The surface covered by the starting minibinder was a largely helical face of a HigA-family addiction module antidote protein from Bacteroidota. On this face, exposed leucine and isoleucine side chains lay among arginine, lysine and glutamate residues, offering both nonpolar packing and partners for salt bridges. All structures and binding outcomes described here were computed, and none was measured.

The target had the sequence: MALFDPAHPGELIRETLEGLREETGQKLTIAEVAEGLGTTRKTLSAIINGKQSVSPEMAIRLGTAFPNTSAEFWLKAQENYDLARVRPKVDTSHIRVFWNPAGLNFKPV

The starting binder had the sequence: SDYKIVISYIEQNKFKEAEEKFNEVINDLDELELLFLLSAGKEHLEERLAAAEELGLSPEDIEIANELLEKVEKAAEEFEEALDKEEAAQQ

Predicted structure:
Amino acid sequence: MALFDPAHPGELIRETLEGLREETGQKLTIAEVAEGLGTTRKTLSAIINGKQSVSPEMAIRLGTAFPNTSAEFWLKAQENYDLARVRPKVDTSHIRVFWNPAGLNFKPV
Amino acid sequence: SDYKIVISYIEQNKFKEAEEKFNEVINDLDELELLFLLSAGKEHLEERLAAAEELGLSPEDIEIANELLEKVEKAAEEFEEALDKEEAAQQ
């Protein structure tokens, strides 16, 4: 699917809900899922669309609702996505490196 | 699910087929499927268009993909407006 970027956490939520539908046959509505997560339809939609990040609180709720996942799983997914989006936009060519590369094998450079 | 066929066509750079399938299914999806189609469709179309040169997309492919993206974005705006109106009515 994505050639170079980690999946957005919202995409993972979509895949989780699709898997749940396939396994159980339940056709849950957005309202039912949002209520189950203790959030609103609009917040759930925003997260799925990538317009809102997964907070630590939401990560705990997702990990609880989907016990084959964890809060750590959702936060890691958000971290990977955020870094992939931001890393190419940050110019590091002028960032000072404070570590002196003298070598860890006790060799002077 | 039928909306996943649309996404599969986008992933294969078969944008005409994707648009035809999108038009076929868009009015028959339940609320969650519609959210998933619009979200995934926008993301995948934007990704393919951003990588158009790398993927070797023809000018015709790019034109069709942009047209489909406009349809998806418009549908997504209407979907969001419907959510806003439902929230206000429940006050």

In the starting model, the binder laid helix 3 across this face, with further contacts from helices 1 and 4. A script chose the substitutions, and each trial was built on and compared with the incumbent, the best design up to that point.

Trial 1 combined D to N at position 30, in a binder loop, with E to L at position 86, in helix 4. The original residues formed salt bridges with target R21 and R41, respectively. The variant ranked far worse and could not be placed on the target with confidence. Removing negative charge opposite these arginines was a plausible cause, although the two effects could not be separated.

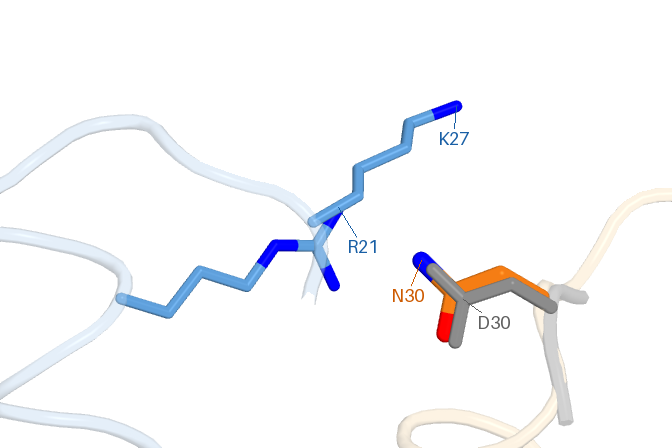
D to N at position 30 is shown with target R21 and K27, with the old side chain gray, the new one orange and target residues blue. In every panel, a dashed line is a polar contact in that particular model; the text counts only contacts that most of the models share.

Trial 2 substituted F to Y at position 36, where the helix 3 phenylalanine rested against target R14, L17 and E18. The change was predicted to be deleterious. No reliable binding geometry emerged, but the site may have had little tolerance for the added length and polarity of a hydroxyl group.

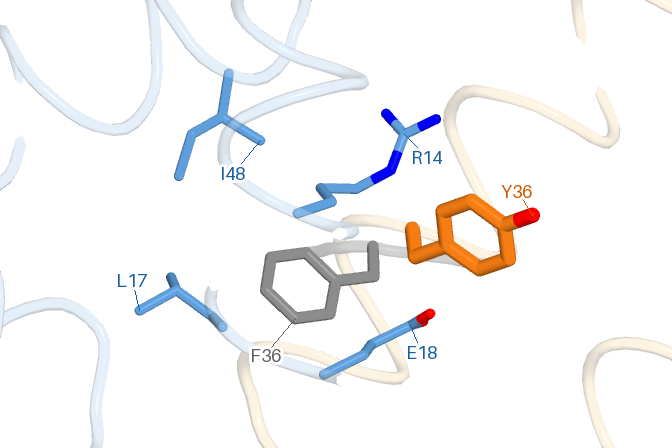
F to Y at position 36 is shown with target R14, L17, E18 and I48.

In trial 3, L to F at position 35 altered a helix 3 residue that lay against target I30, S45 and I48. This design came out far ahead in the prediction and became the incumbent. The phenylalanine kept those neighbours and also reached target N49, suggesting that the broad ring covered this partly nonpolar patch more fully. Nearby, binder S39 gained a hydrogen bond and binder E43 a salt bridge, both with target R14, while binder E86 lost its bridge to target R41.

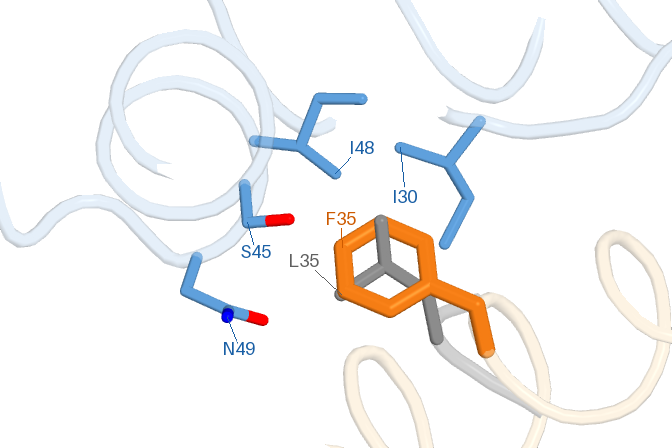
L to F at position 35 is shown with target I30, S45, I48 and N49.

Trial 4 paired Y to H at position 3 with E to D at position 87. The helix 1 tyrosine was hydrogen-bonded to target E18, and the helix 4 glutamate lay along target R41 in a salt bridge. The pair was predicted to be neutral. Histidine preserved the hydrogen bond and aspartate the bridge, which probably explained why little changed.

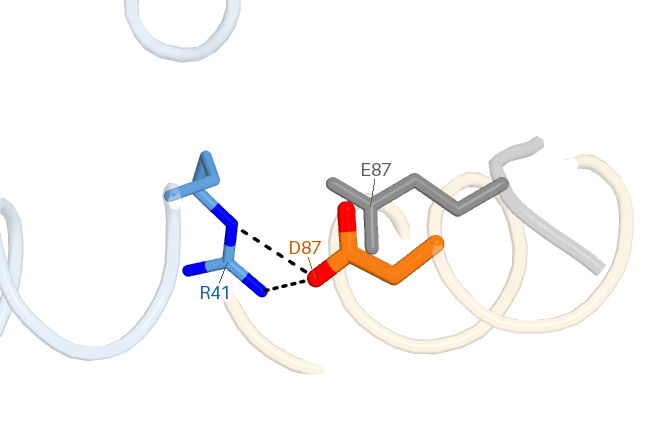
E to D at position 87 is shown with target R41.

Trial 5 introduced L to V at position 55, a helix 3 site then without persistent target contact, and D to E at position 84, whose aspartate in helix 4 formed salt bridges with target R41 and K42. The ranking was essentially unchanged, and the incumbent stayed. The glutamate packed and paired with K42 alone, apparently an adequate replacement.

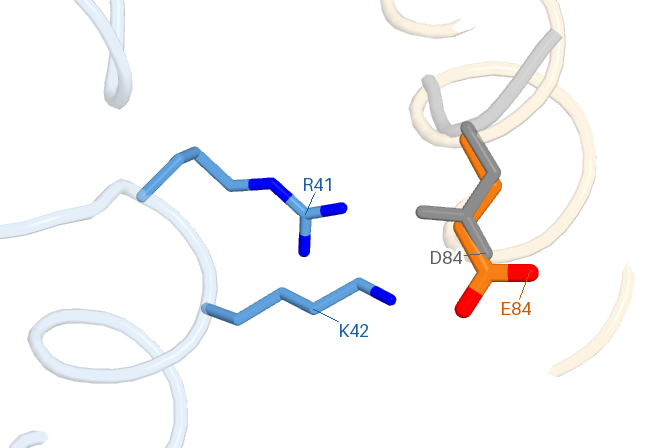
D to E at position 84 is shown with target R41 and K42.

Trial 6 replaced the same partner of target R41 and K42, through D to Y at position 84. The result was expected to be a much weaker binder. Tyrosine touched K42 but could not pair with its charge, and binder E80 and E87 lost their bridges to R41, although binder E86 regained one. This basic patch appeared to favor a carboxylate at position 84.

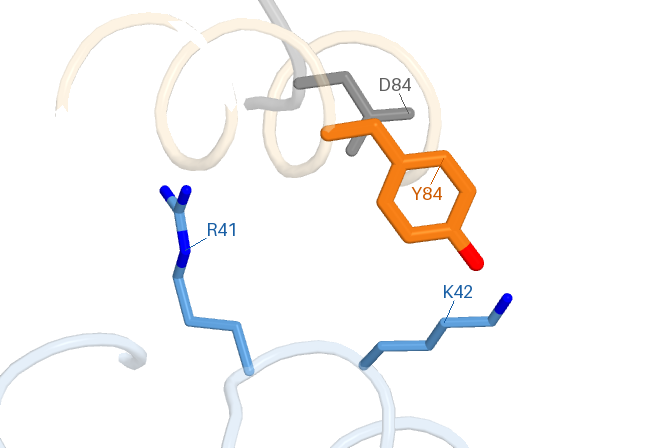
D to Y at position 84 is shown with target R41 and K42.

Trial 7 joined F to E at position 35, on the target patch around I30 and I48, with E to A at position 87, a salt-bridge partner of target R41. The design underperformed severely in silico, and its placement was uncertain. Putting a charge against nonpolar side chains and deleting an ion pair could each have contributed.

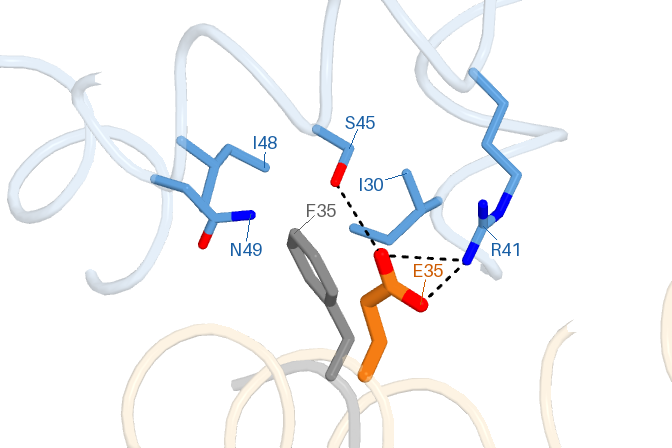
F to E at position 35 is shown with target I30, R41, S45, I48 and N49.

In trial 8, F to T at position 35 was the sole substitution, replacing the ring that spanned target I30, S45, I48 and N49. It was predicted to be strongly deleterious. Threonine reached only I30, which in turn lost its contact with binder F79. A short, polar side chain seemed unable to cover the patch.

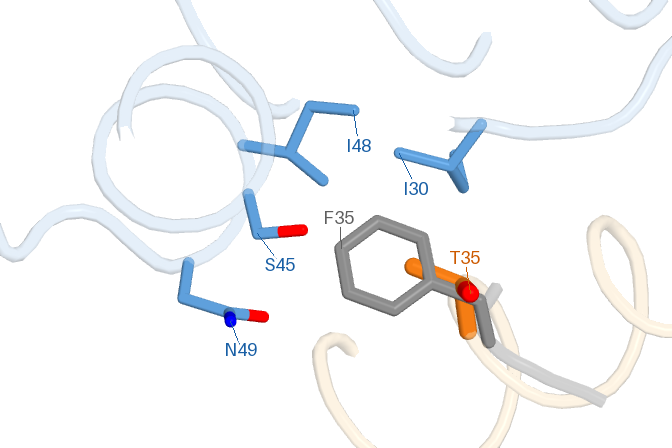
F to T at position 35 is shown with target I30, S45, I48 and N49.

Trial 9 combined S to Y at position 39 with D to E at position 84. The helix 3 serine was hydrogen-bonded to target R14 and N49, while the aspartate bridged target R41 and K42. The variant ranked worse. Tyrosine lay against N49 and bonded to its backbone, but neither it nor binder E43 kept a bond to R14, and the new glutamate again paired only with K42. Since that glutamate had been tolerated in trial 5, the tyrosine was the likelier cause.

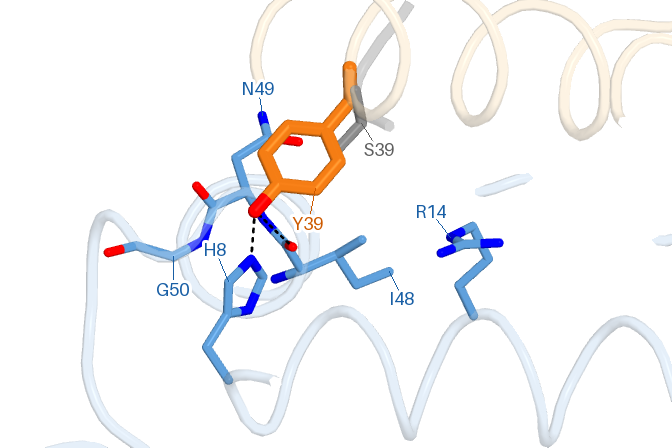
S to Y at position 39 is shown with target H8, R14, I48, N49 and G50.

Trial 10 changed neighbours in helix 3, with E to L at position 31 and L to F at position 32. The glutamate touched target T29 and hydrogen-bonded to the backbone of target I30, whereas the leucine only grazed target R21, L28 and I30. This design came out far behind in the prediction. Binder L31 still touched T29 but lacked the backbone bond, and binder F32 pressed against target L17, E18, R21 and I30. Binder F35 lost touch with target N49, and binder S39 its bond to target R14, so the added packing may have disturbed the seating of the helix.

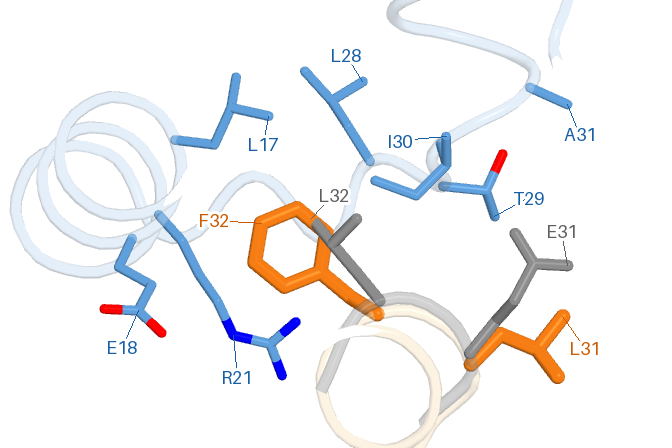
L to F at position 32 and E to L at position 31 are shown with target L17, E18, R21 and L28 to A31.

Trial 11 tested K to M at position 4, where the helix 1 lysine formed salt bridges with target E18 and E22. The design ranked about level with the incumbent and was not retained. Methionine made no lasting target contact, suggesting that these bridges contributed little, as is common for ion pairs exposed to water.

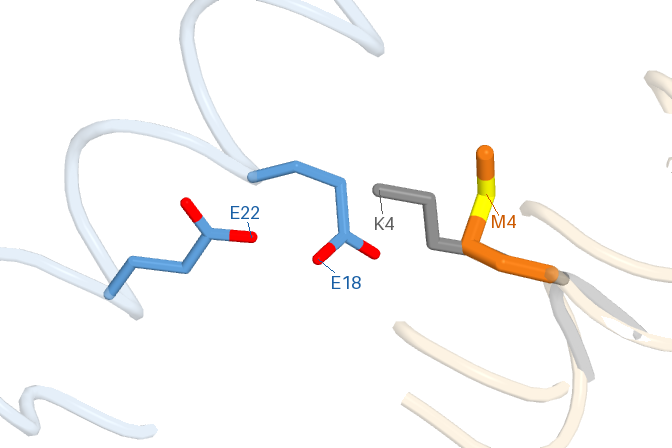
K to M at position 4 is shown with target E18 and E22.

Trial 12 brought together S to E at position 39, the hydrogen-bond partner of target R14 and N49, and E to V at position 54, a helix 3 residue that merely brushed target M1. The pair underperformed in silico. Valine had no persistent contact, and the new glutamate bonded to N49 but not R14. As in trial 9, binder E43 lost its bridge to R14, hinting that a larger residue at position 39 disrupted this polar network.

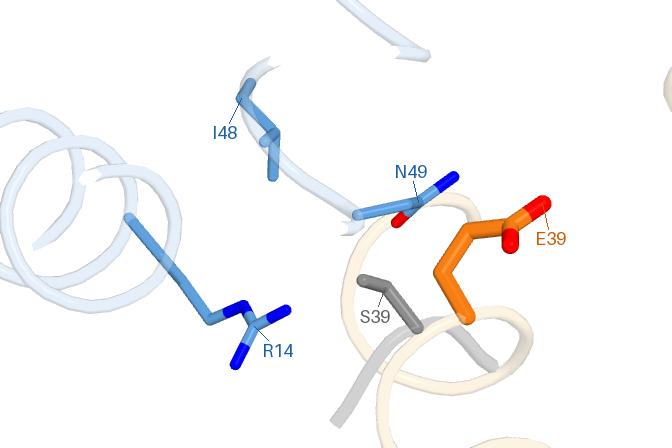
S to E at position 39 is shown with target R14, I48 and N49.

Trial 13 made two substitutions in helix 3, E to D at position 43 and A to Y at position 51. The glutamate hydrogen-bonded to target H8 and paired with target R14, close to the like charge of target E11; the alanine had no regular partner. The combination was predicted to be beneficial and became the incumbent. Aspartate kept those interactions and also packed against H8. Tyrosine lay on L3 and F4 in the target's N-terminal loop and hydrogen-bonded to its D5, while binder E47, R48 and L55 also met F4. The enlarged interface was a plausible explanation, although neither substitution was tested alone.

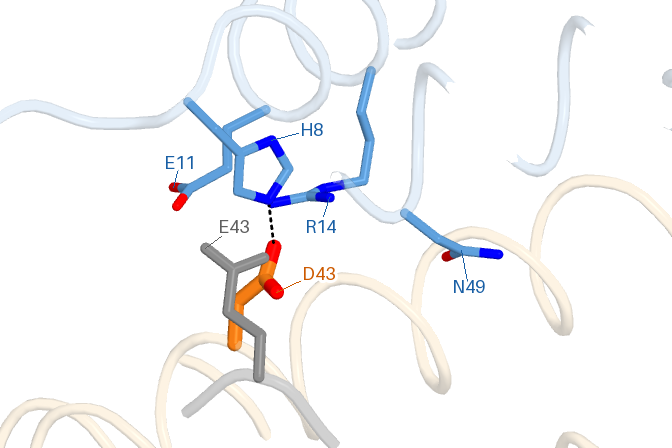
E to D at position 43 is shown with target H8, E11, R14 and N49.

Trial 14 combined S to W at position 39 with E to Y at position 47, replacing the serine bonded to target R14 and N49 and a helix 3 glutamate resting on target F4. The variant ranked far worse. Tryptophan contacted target H8, G10, E11, I48 and N49 but made no bond to R14, and tyrosine only skimmed target D5. The binder shifted on the target, possibly displaced by the bulky indole despite its extensive contacts.

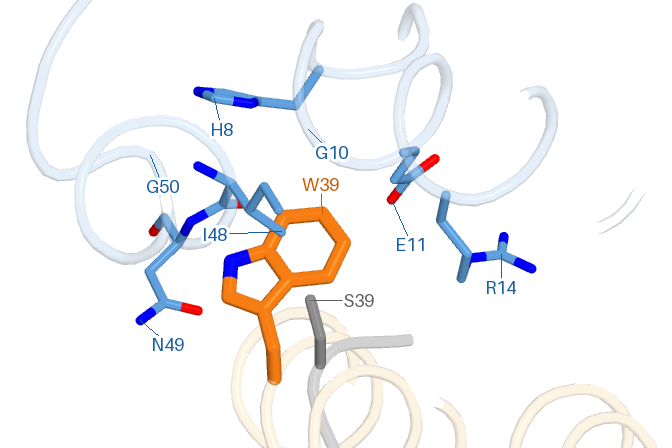
S to W at position 39 is shown with target H8, G10, E11, R14 and I48 to G50.

In trial 15, D to P at position 84 again replaced the aspartate that bridged target R41 and K42. A much weaker binder was expected from the calculation. Proline maintained no contact with the target and, lacking an amide hydrogen, may also have distorted helix 4.

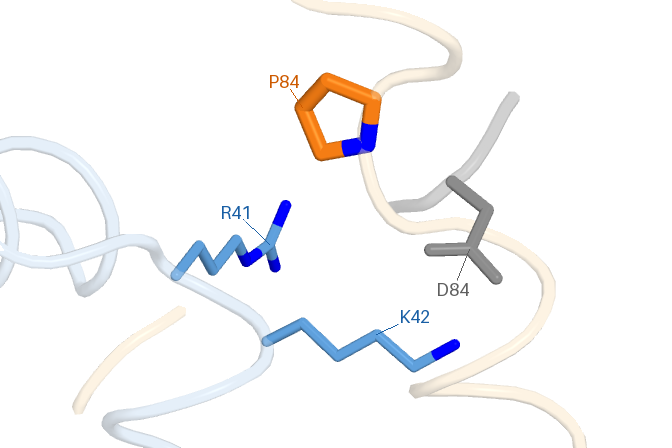
D to P at position 84 is shown with target R41 and K42.

Trial 16 paired D to Q at position 2, a helix 1 site with no persistent target contact, with F to L at position 36, whose ring lay on target R14, L17 and E18. This design outperformed the incumbent in silico and replaced it. Glutamine remained unengaged, leucine kept R14 and E18 but not L17, and binder F79 lost contact with target I30. These contacts did not explain the gain, which could not be assigned to either substitution.

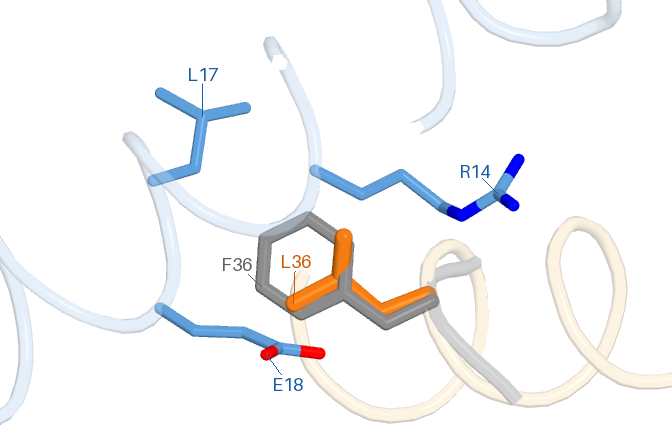
F to L at position 36 is shown with target R14, L17 and E18.

Trial 17 examined L to M at position 55, where the leucine now sat against target L3 and F4. The effect was predicted to be neutral, leaving the incumbent in place. Methionine touched only F4, but its similar nonpolar character apparently sufficed.

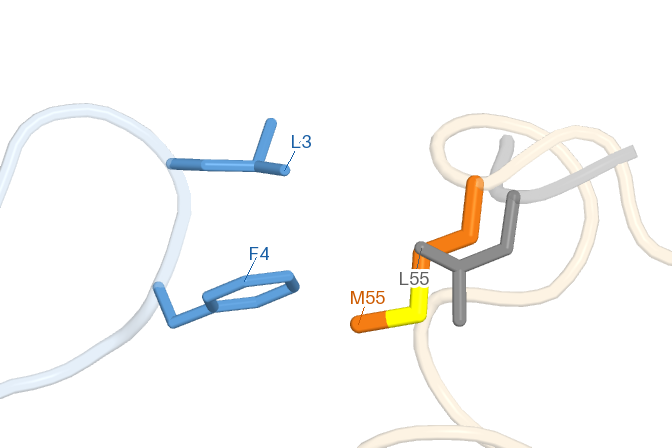
L to M at position 55 is shown with target L3 and F4.

Trial 18 introduced E to M at position 47, another neighbour of target F4. It came out neither ahead nor behind in the prediction and was not carried forward. Methionine kept the contact, although binder R48 lost its own with F4, and the charge at position 47 seemed dispensable.

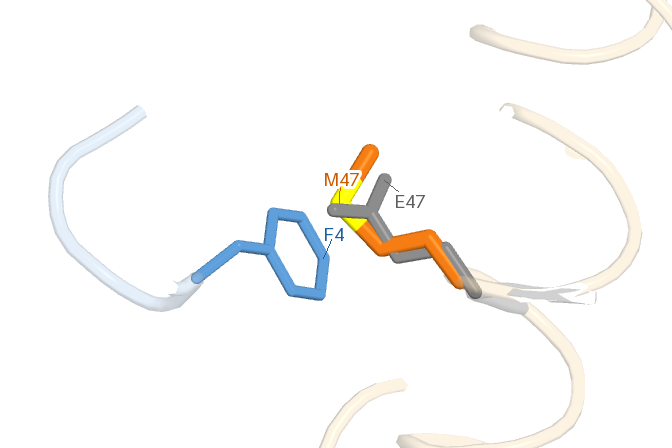
E to M at position 47 is shown with target F4.

Trial 19 combined A to L at position 40, a helix 3 residue against target R14, with L to E at position 55, against target L3 and F4. The pair was predicted to be strongly deleterious. The new leucine still met R14, but the glutamate disengaged from the target and binder Y51 lost contact with F4. A charge beside this nonpolar loop was a likely liability, though crowding at position 40 could not be excluded.

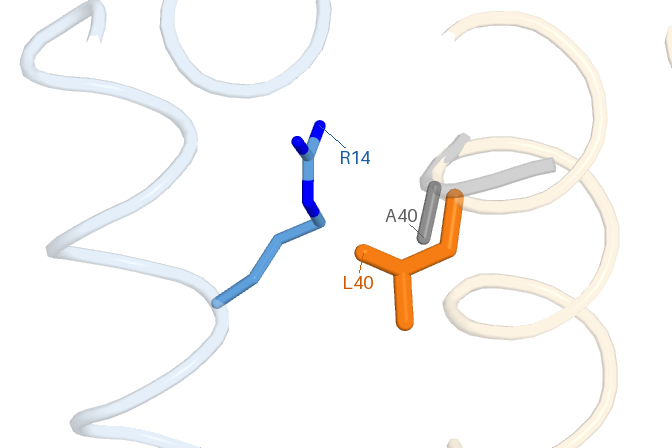
A to L at position 40 is shown with target R14.

The best design overall was that of trial 16, which ranked far better than the start and had a confidently predicted interface. It carried D to Q at position 2, L to F at position 35, F to L at position 36, E to D at position 43 and A to Y at position 51.

Its sequence was: SQYKIVISYIEQNKFKEAEEKFNEVINDLDELELFLLLSAGKDHLEERLAYAEELGLSPEDIEIANELLEKVEKAAEEFEEALDKEEAAQQ

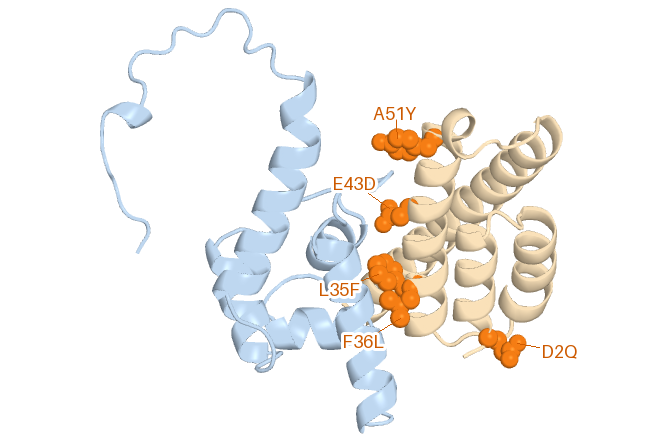
The whole final complex is shown with the target pale blue, the binder pale orange and the side chains that differ from the start as orange spheres.

Taken together, the predictions favored a binder whose helix 3 carried most of the interface. The clearest preference was for a large nonpolar residue at position 35, against target I30, S45 and I48, where phenylalanine ranked far above both leucine and threonine. The favored design also placed leucine at position 36 against target R14 and E18, a small hydrogen-bonding serine at position 39 between target R14 and N49, and an acid at position 43 beside target H8 and R14. Tyrosine at position 51 and a nonpolar residue at position 55 extended coverage to target L3 and F4, although several of these preferences rested on paired substitutions. Acidic residues complemented the target's basic side chains, most clearly at position 84 opposite R41 and K42, and probably at positions 87 and 30 opposite R41 and R21. Positions 4 and 47, by contrast, tolerated loss of charge. The predictions argued against tyrosine at position 36, a short polar residue at position 35 and loss of the acid at position 84. More tentatively, they disfavored larger residues at position 39, added hydrophobic bulk at positions 31 and 32, and negative charge at positions 35 and 55.